A nanobody against a DUF4326 domain-containing protein

The binder, a nanobody, covered a mostly helical surface of a DUF4326 domain-containing protein, where a nonpolar patch of proline and leucine lay beside a run of acidic residues. All structures and outcomes here reflect how a structure prediction model saw the interface, and none was measured in a laboratory.

Target: MCRVLNARIVGKAPAPGRVYVGRPSKWGNPFVIGRDGSRAEVIAKYRAWLSSQPELLDALDELRGRDLVCWCAPHACHGDVLIELANRP

Starting nanobody: QVQLAESGGGLVQAGGSLRLSCAASGRTSSLSSMGWFRQAPGKERDFVAGIVFRIDLIYYADSVKGRFTITRDNYKNTLYLQMDSLKPEDTAVYYCKGTTRNEYTGTRTYVWGQGTLVTVSS

Predicted starting complex, target first:
Amino acid sequence: MCRVLNARIVGKAPAPGRVYVGRPSKWGNPFVIGRDGSRAEVIAKYRAWLSSQPELLDALDELRGRDLVCWCAPHACHGDVLIELANRP
Amino acid sequence: QVQLAESGGGLVQAGGSLRLSCAASGRTSSLSSMGWFRQAPGKERDFVAGIVFRIDLIYYADSVKGRFTITRDNYKNTLYLQMDSLKPEDTAVYYCKGTTRNEYTGTRTYVWGQGTLVTVSS
Repeated sequence: MCRVLNARIVGKAPAPGRVYVGRPSKWGNPFVIGRDGSRAEVIAKYRAWLSSQPELLDALDELRGRDLVCWCAPHACHGDVLIELANRP
Repeated sequence: QVQLAESGGGLVQAGGSLRLSCAASGRTSSLSSMGWFRQAPGKERDFVAGIVFRIDLIYYADSVKGRFTITRDNYKNTLYLQMDSLKPEDTAVYYCKGTTRNEYTGTRTYVWGQGTLVTVSS
């Protein structure tokens, strides 16, 4: 089962089966908790924003079957959106 | 090494329908995705709809959601765009785009068809 991992625990360095999705990668969330809303609001904004990013959607299969690394786990973040979309049956 | 050929464009009255086809040939096994773009005179080429094969993801520009539908025929290596409830603002040259990915390097390369003109009269 693919997971969102915390870079503080696993590191952000490239590794087999892992993709870093935090800033400044193309997958990074441009919305900031506080400035752009609560955690839930920022995640919703990311989902809506991503749906209008055809270049990122076109590349989503790069993430299929991989653990995603950012700074948020165990808290919810944009990585949860990416894992959902990349691993649809 | 992949070639794309569009067909199905033409003149249609507002509210009408057309179905565009994009036939892929060559090394079609290297295609990771396909999609439709359109370009009205004097404007940039805009995204319309796309499909990512490996994850079965189909997505549409907001302006066409609910009116346009992507389907495919894997046997014929052909992508279709069913366009319903057409509006004059849908008038454009429609281009098919394919994305190929080198299995070893991960390099992504794009291929475009020649385009097919769709004119929607009011």

Numbering ran sequentially along each chain, without an antibody scheme. At the start, the binder's CDR2 loop and framework F47 covered the target's nonpolar patch, while CDR1 and CDR3 reached toward the target's D58 and E62. Each step mutated the binder and was compared with the template, the best design up to that point.

Step 1 changed Y to F at position 59 in CDR2, and by the model the design became far less likely to bind. The tyrosine had rested against the target's P54 and L57 and hydrogen bonded to the P54 backbone. Phenylalanine lacks the hydroxyl, which may have been an anchor, but the variant could not be placed reliably enough to tell.

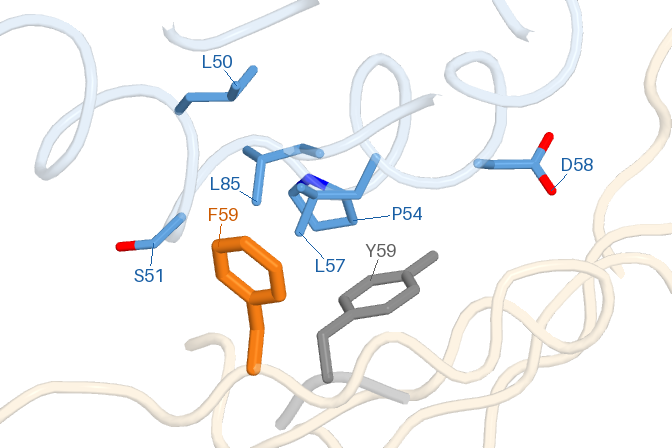
Y to F at position 59 near the target's P54, L57 and D58, with the old side chain gray, the new one orange and target residues blue. Only one of the repeated predictions is pictured each time, with dashes for its possible hydrogen bonds; the text follows the consensus of the predictions, so the two can differ.

Step 2, L to F at position 57 in CDR2, left the predicted likelihood of binding about the same. The leucine had touched the target's own L57, and the ring reached the target's L60 as well. The patch apparently accepted a larger nonpolar group without rewarding it, and the template kept leucine.

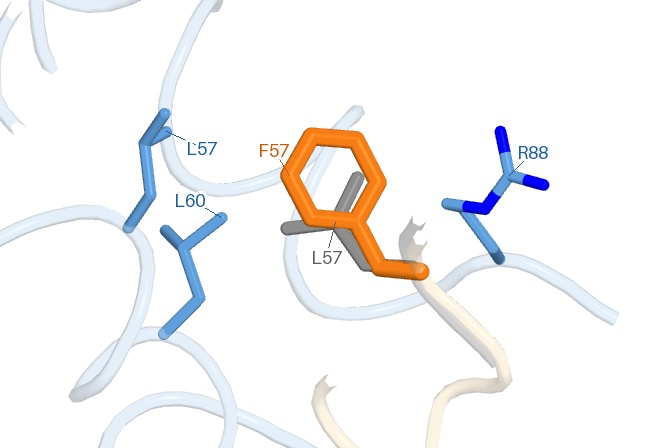
L to F at position 57 with the target's L57, L60 and R88.

Step 3 combined V to I at position 52 in CDR2 with R to G at position 101 in CDR3. The model judged the pair far less likely to bind. The valine had sat against the target's D58 and D61, the arginine had only grazed D61, and the variant had no dependable placement. Crowding by isoleucine or a looser loop with glycine could each have been responsible.

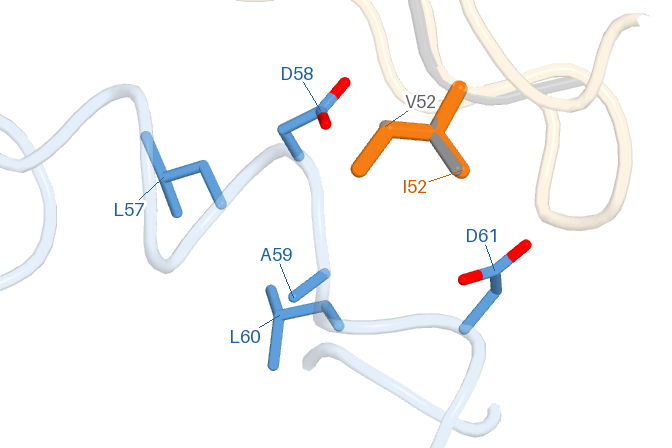
V to I at position 52, overlaid on the earlier design's pose, with the target's D58 and D61.

Step 4 changed S to A at position 32 in CDR1, giving a design more likely to bind, by the model, and a new template. Both side chains only brushed the target's D61, so the local contacts did not explain the gain. Elsewhere, the binder's D56 backbone formed a hydrogen bond to the target's R88, and the binder's Y59 formed one to the target's D58 backbone, suggesting a small resettling of the interface.

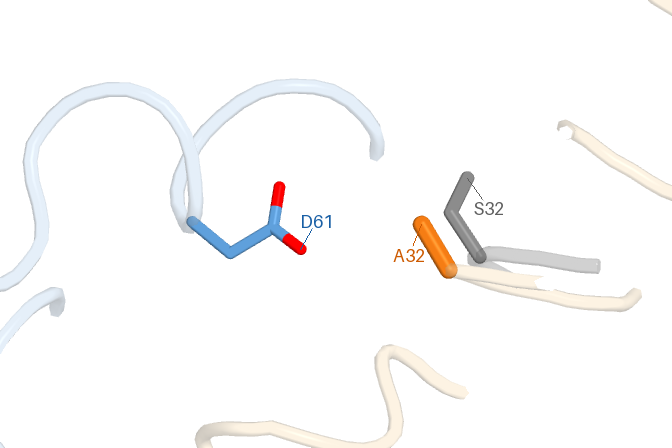
S to A at position 32 beside the target's D61.

Step 5 tried Y to F at position 59 on this template, and binding was predicted to be less likely. This time the ring lay against the target's P54, L57 and D58, but the hydrogen bonds to the P54 and D58 backbones were gone. With the packing preserved, the hydroxyl seemed to be what was missed.

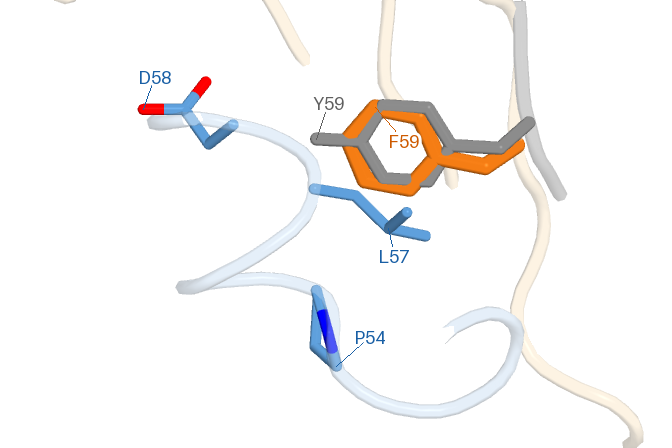
Y to F at position 59 with the target's P54, L57 and D58.

In step 6, T to R at position 99 in CDR3 made the design more likely to bind in the model's view, and it became the template. Threonine had hydrogen bonded to the target's D58. Arginine lay along that residue, bonded to its backbone and formed salt bridges with D58 and D61, so a long, positive side chain appeared well suited to this acidic stretch. The binder's R108 gave up its own bond to the D58 backbone, while the binder's I55 gained contact with the target's R64.

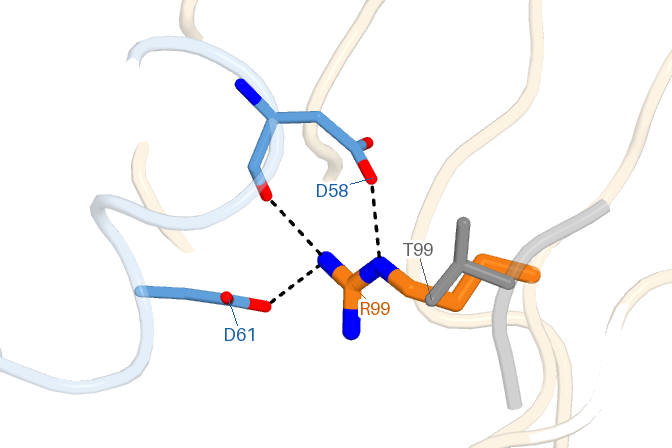
T to R at position 99 with the target's D58 and D61.

Step 7 paired D to R at position 56 in CDR2 with R to K at position 108 in CDR3. The model rated the result more likely to bind, and both mutations were carried forward. The new arginine kept the main-chain hydrogen bond to the target's R88 and added a bond to the backbone of P89, the target's last residue. Lysine preserved the packing and salt bridge with the target's E62. The visible gain was at position 56, but neither mutation was tested alone.

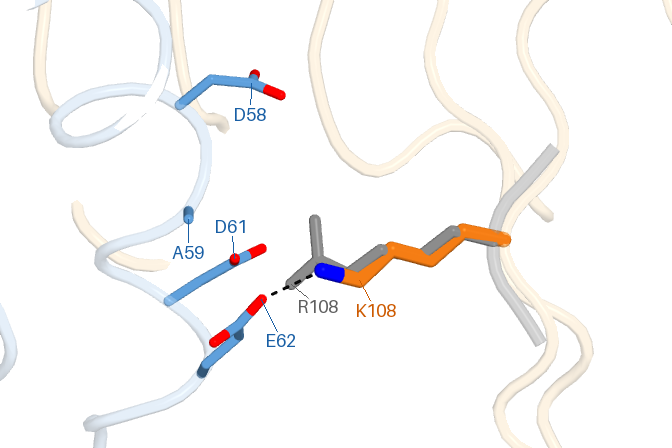
R to K at position 108 with the target's D58, D61 and E62.

Step 8 made A to Q at position 32 and S to V at position 33, both in CDR1, and predicted binding became far less likely. The alanine had been in faint contact with the target's D61, and the serine had hydrogen bonded to D58. Valine cannot make that side-chain bond, and glutamine needs more room than alanine. Either might have mattered, but the model found no convincing arrangement to inspect.

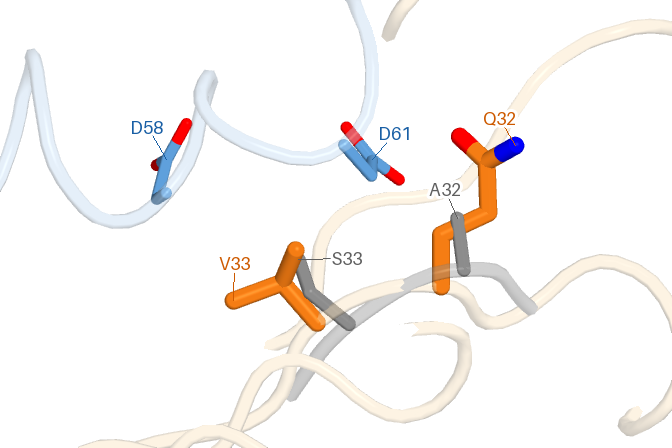
A to Q at position 32 and S to V at position 33 with the target's D58 and D61.

Step 9, R to Q at position 56 with R to I at position 99, produced a design far less likely to bind, by the model. Glutamine only skimmed the target's R88 and P89, losing the hydrogen bonds there. Isoleucine still leaned on the target's D58 but lost the backbone bond and the salt bridges. The binder's Y59 gained a hydrogen bond to D58 and its R101 a salt bridge with D61, evidently too little to offset the combined losses.

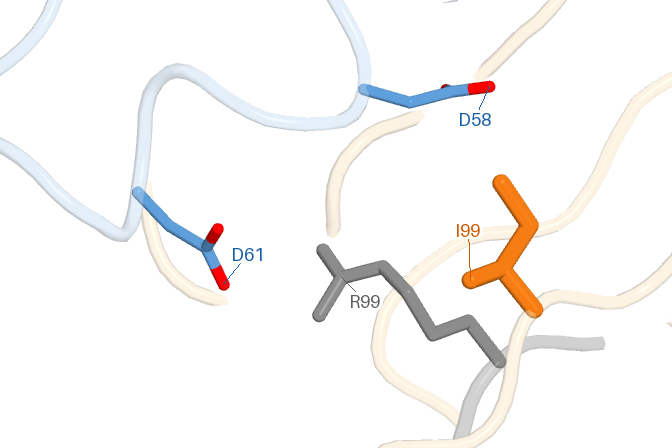
R to I at position 99 with the target's D58 and D61.

With L to S at position 57 in step 10, the modelled chance of binding fell sharply. The small, polar serine made no lasting contact where leucine had met the target's L57. The binder's I55 and R56 also lost their hydrogen bonds to the target's R88, and R56 its bond to P89. Since phenylalanine had been tolerated, nonpolar bulk here probably held this part of CDR2 in place.

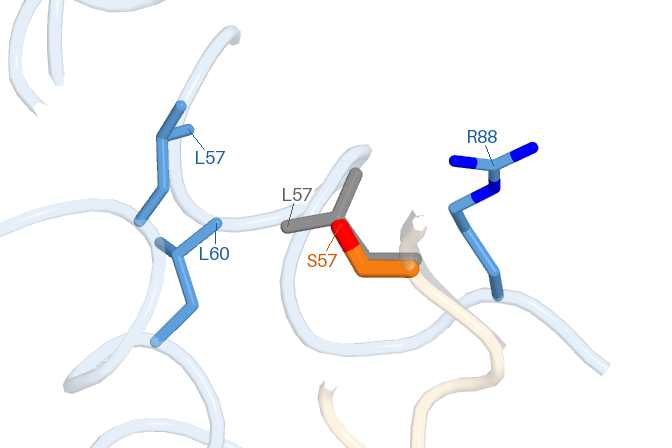
L to S at position 57 with the target's L57, L60 and R88.

Step 11 changed Y to W at position 59, which the model found far less likely to bind. Tryptophan contacted the target's P54, L57 and D58 but did not reproduce the hydrogen bond to the P54 backbone. As with phenylalanine, an aromatic ring without the hydroxyl seemed insufficient, and the extra bulk may have added to the cost.

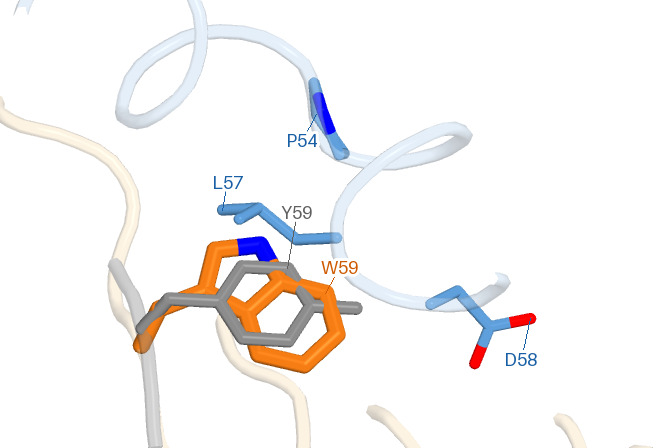
Y to W at position 59 with the target's P54, L57 and D58.

Step 12 combined L to I at position 57 with Y to R at position 59, and the model again considered binding far less likely. Both original residues had covered the target's L57, with the tyrosine also holding P54, and the variant's position was too uncertain to read. A charge on this nonpolar patch was a plausible cause, although isoleucine's different branching could have contributed.

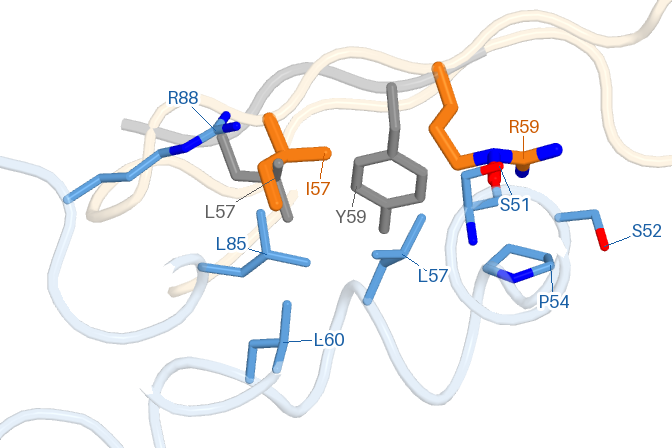
L to I at position 57 and Y to R at position 59 with the target's P54, L57 and L60.

In step 13, I to M at position 55 in CDR2 and R to Q at position 56 lowered the predicted likelihood of binding. Methionine kept isoleucine's contacts with the target's L60, D61 and A86, but lost R64 and the main-chain bond to R88. Glutamine hardly reached R88 and made no bond to P89. The loop appeared to have loosened from the target's tail, through either mutation or both.

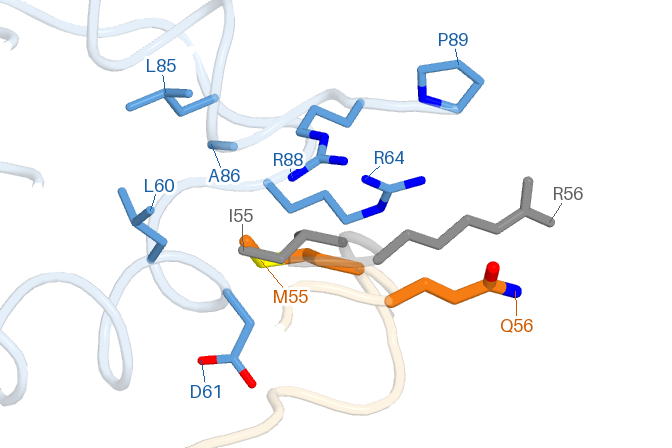
I to M at position 55 and R to Q at position 56 with the target's L60, R64, A86, R88 and P89.

After I to W at position 55 in step 14, the design was far less likely to bind, according to the model. Isoleucine had nestled among the target's L60, D61, R64 and A86. Tryptophan was probably too large for that space, though no trustworthy placement emerged to confirm it.

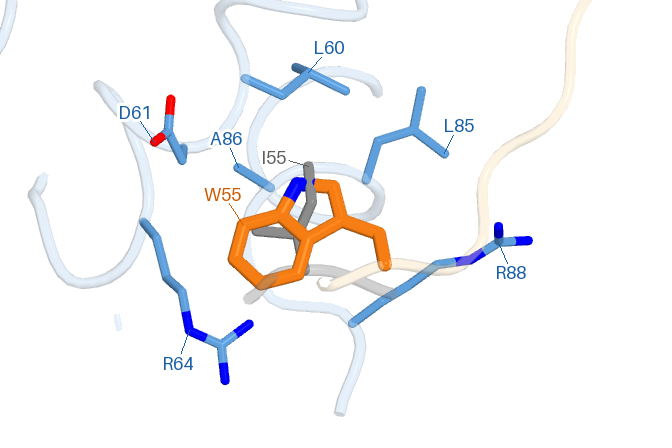
I to W at position 55 with the target's L60, D61, R64 and A86.

Step 15, K to I at position 108, was less likely to bind by the model. The packing and salt bridge with the target's E62 disappeared, and isoleucine found no stable partner. Arginine and lysine had both served here, which pointed to a need for reach and positive charge.

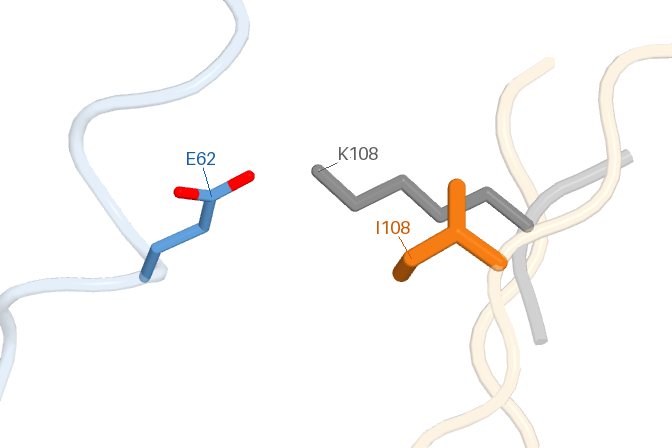
K to I at position 108 beside the target's E62.

Step 16 joined R to K at position 56 with Y to S at position 59, and binding became far less likely in the prediction. Lysine retained the main-chain bond to the target's R88 but not the bond to P89. Serine lost the target's P54 and scarcely reached L57, its hydroxyl presumably sitting on too short a side chain. The cost could not be divided between the mutations.

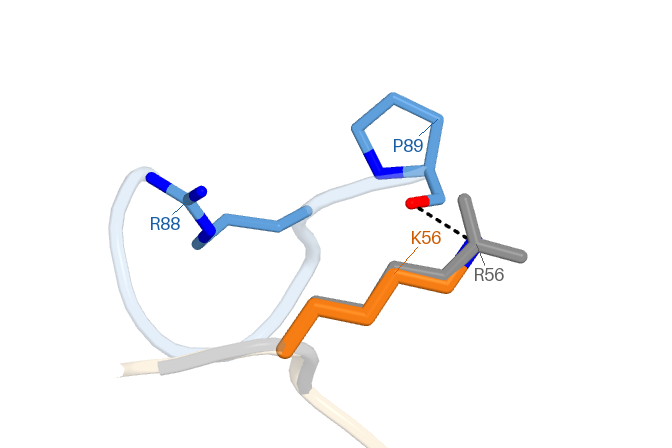
R to K at position 56 with the target's R88 and P89.

The best design was the template from step 7, carrying S to A at position 32, D to R at position 56, T to R at position 99 and R to K at position 108. By the model it was far more likely to bind than the start, and its interface was predicted with confidence.

Final nanobody: QVQLAESGGGLVQAGGSLRLSCAASGRTSSLASMGWFRQAPGKERDFVAGIVFRIRLIYYADSVKGRFTITRDNYKNTLYLQMDSLKPEDTAVYYCKGRTRNEYTGTKTYVWGQGTLVTVSS

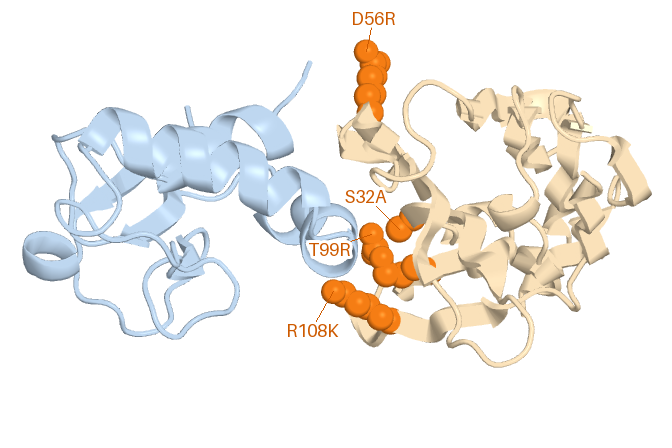
The whole final complex, with the target pale blue, the binder pale orange and side chains that differ from the start as orange spheres.

Against this target, the predictions favored nonpolar cover for the patch and positive charge for the acidic run beside it. On the patch, they favored tyrosine at binder position 59, offering both a ring and a hydroxyl to the target's P54, leucine or phenylalanine at 57 against the target's L57, and isoleucine at 55 between the target's L60 and A86. On the acidic run, they favored arginine at binder position 99 for the target's D58 and D61, and lysine or arginine at 108 for E62. Alanine was preferred to serine at binder position 32. The binder's S33 and V52 at the target's D58, and its R56 at the target's tail, also carried contacts, though they were only changed alongside other residues. The predictions argued against replacing the binder's Y59, putting a small polar residue at 57 or a very bulky one at 55, and removing the positive charges that faced the acidic residues.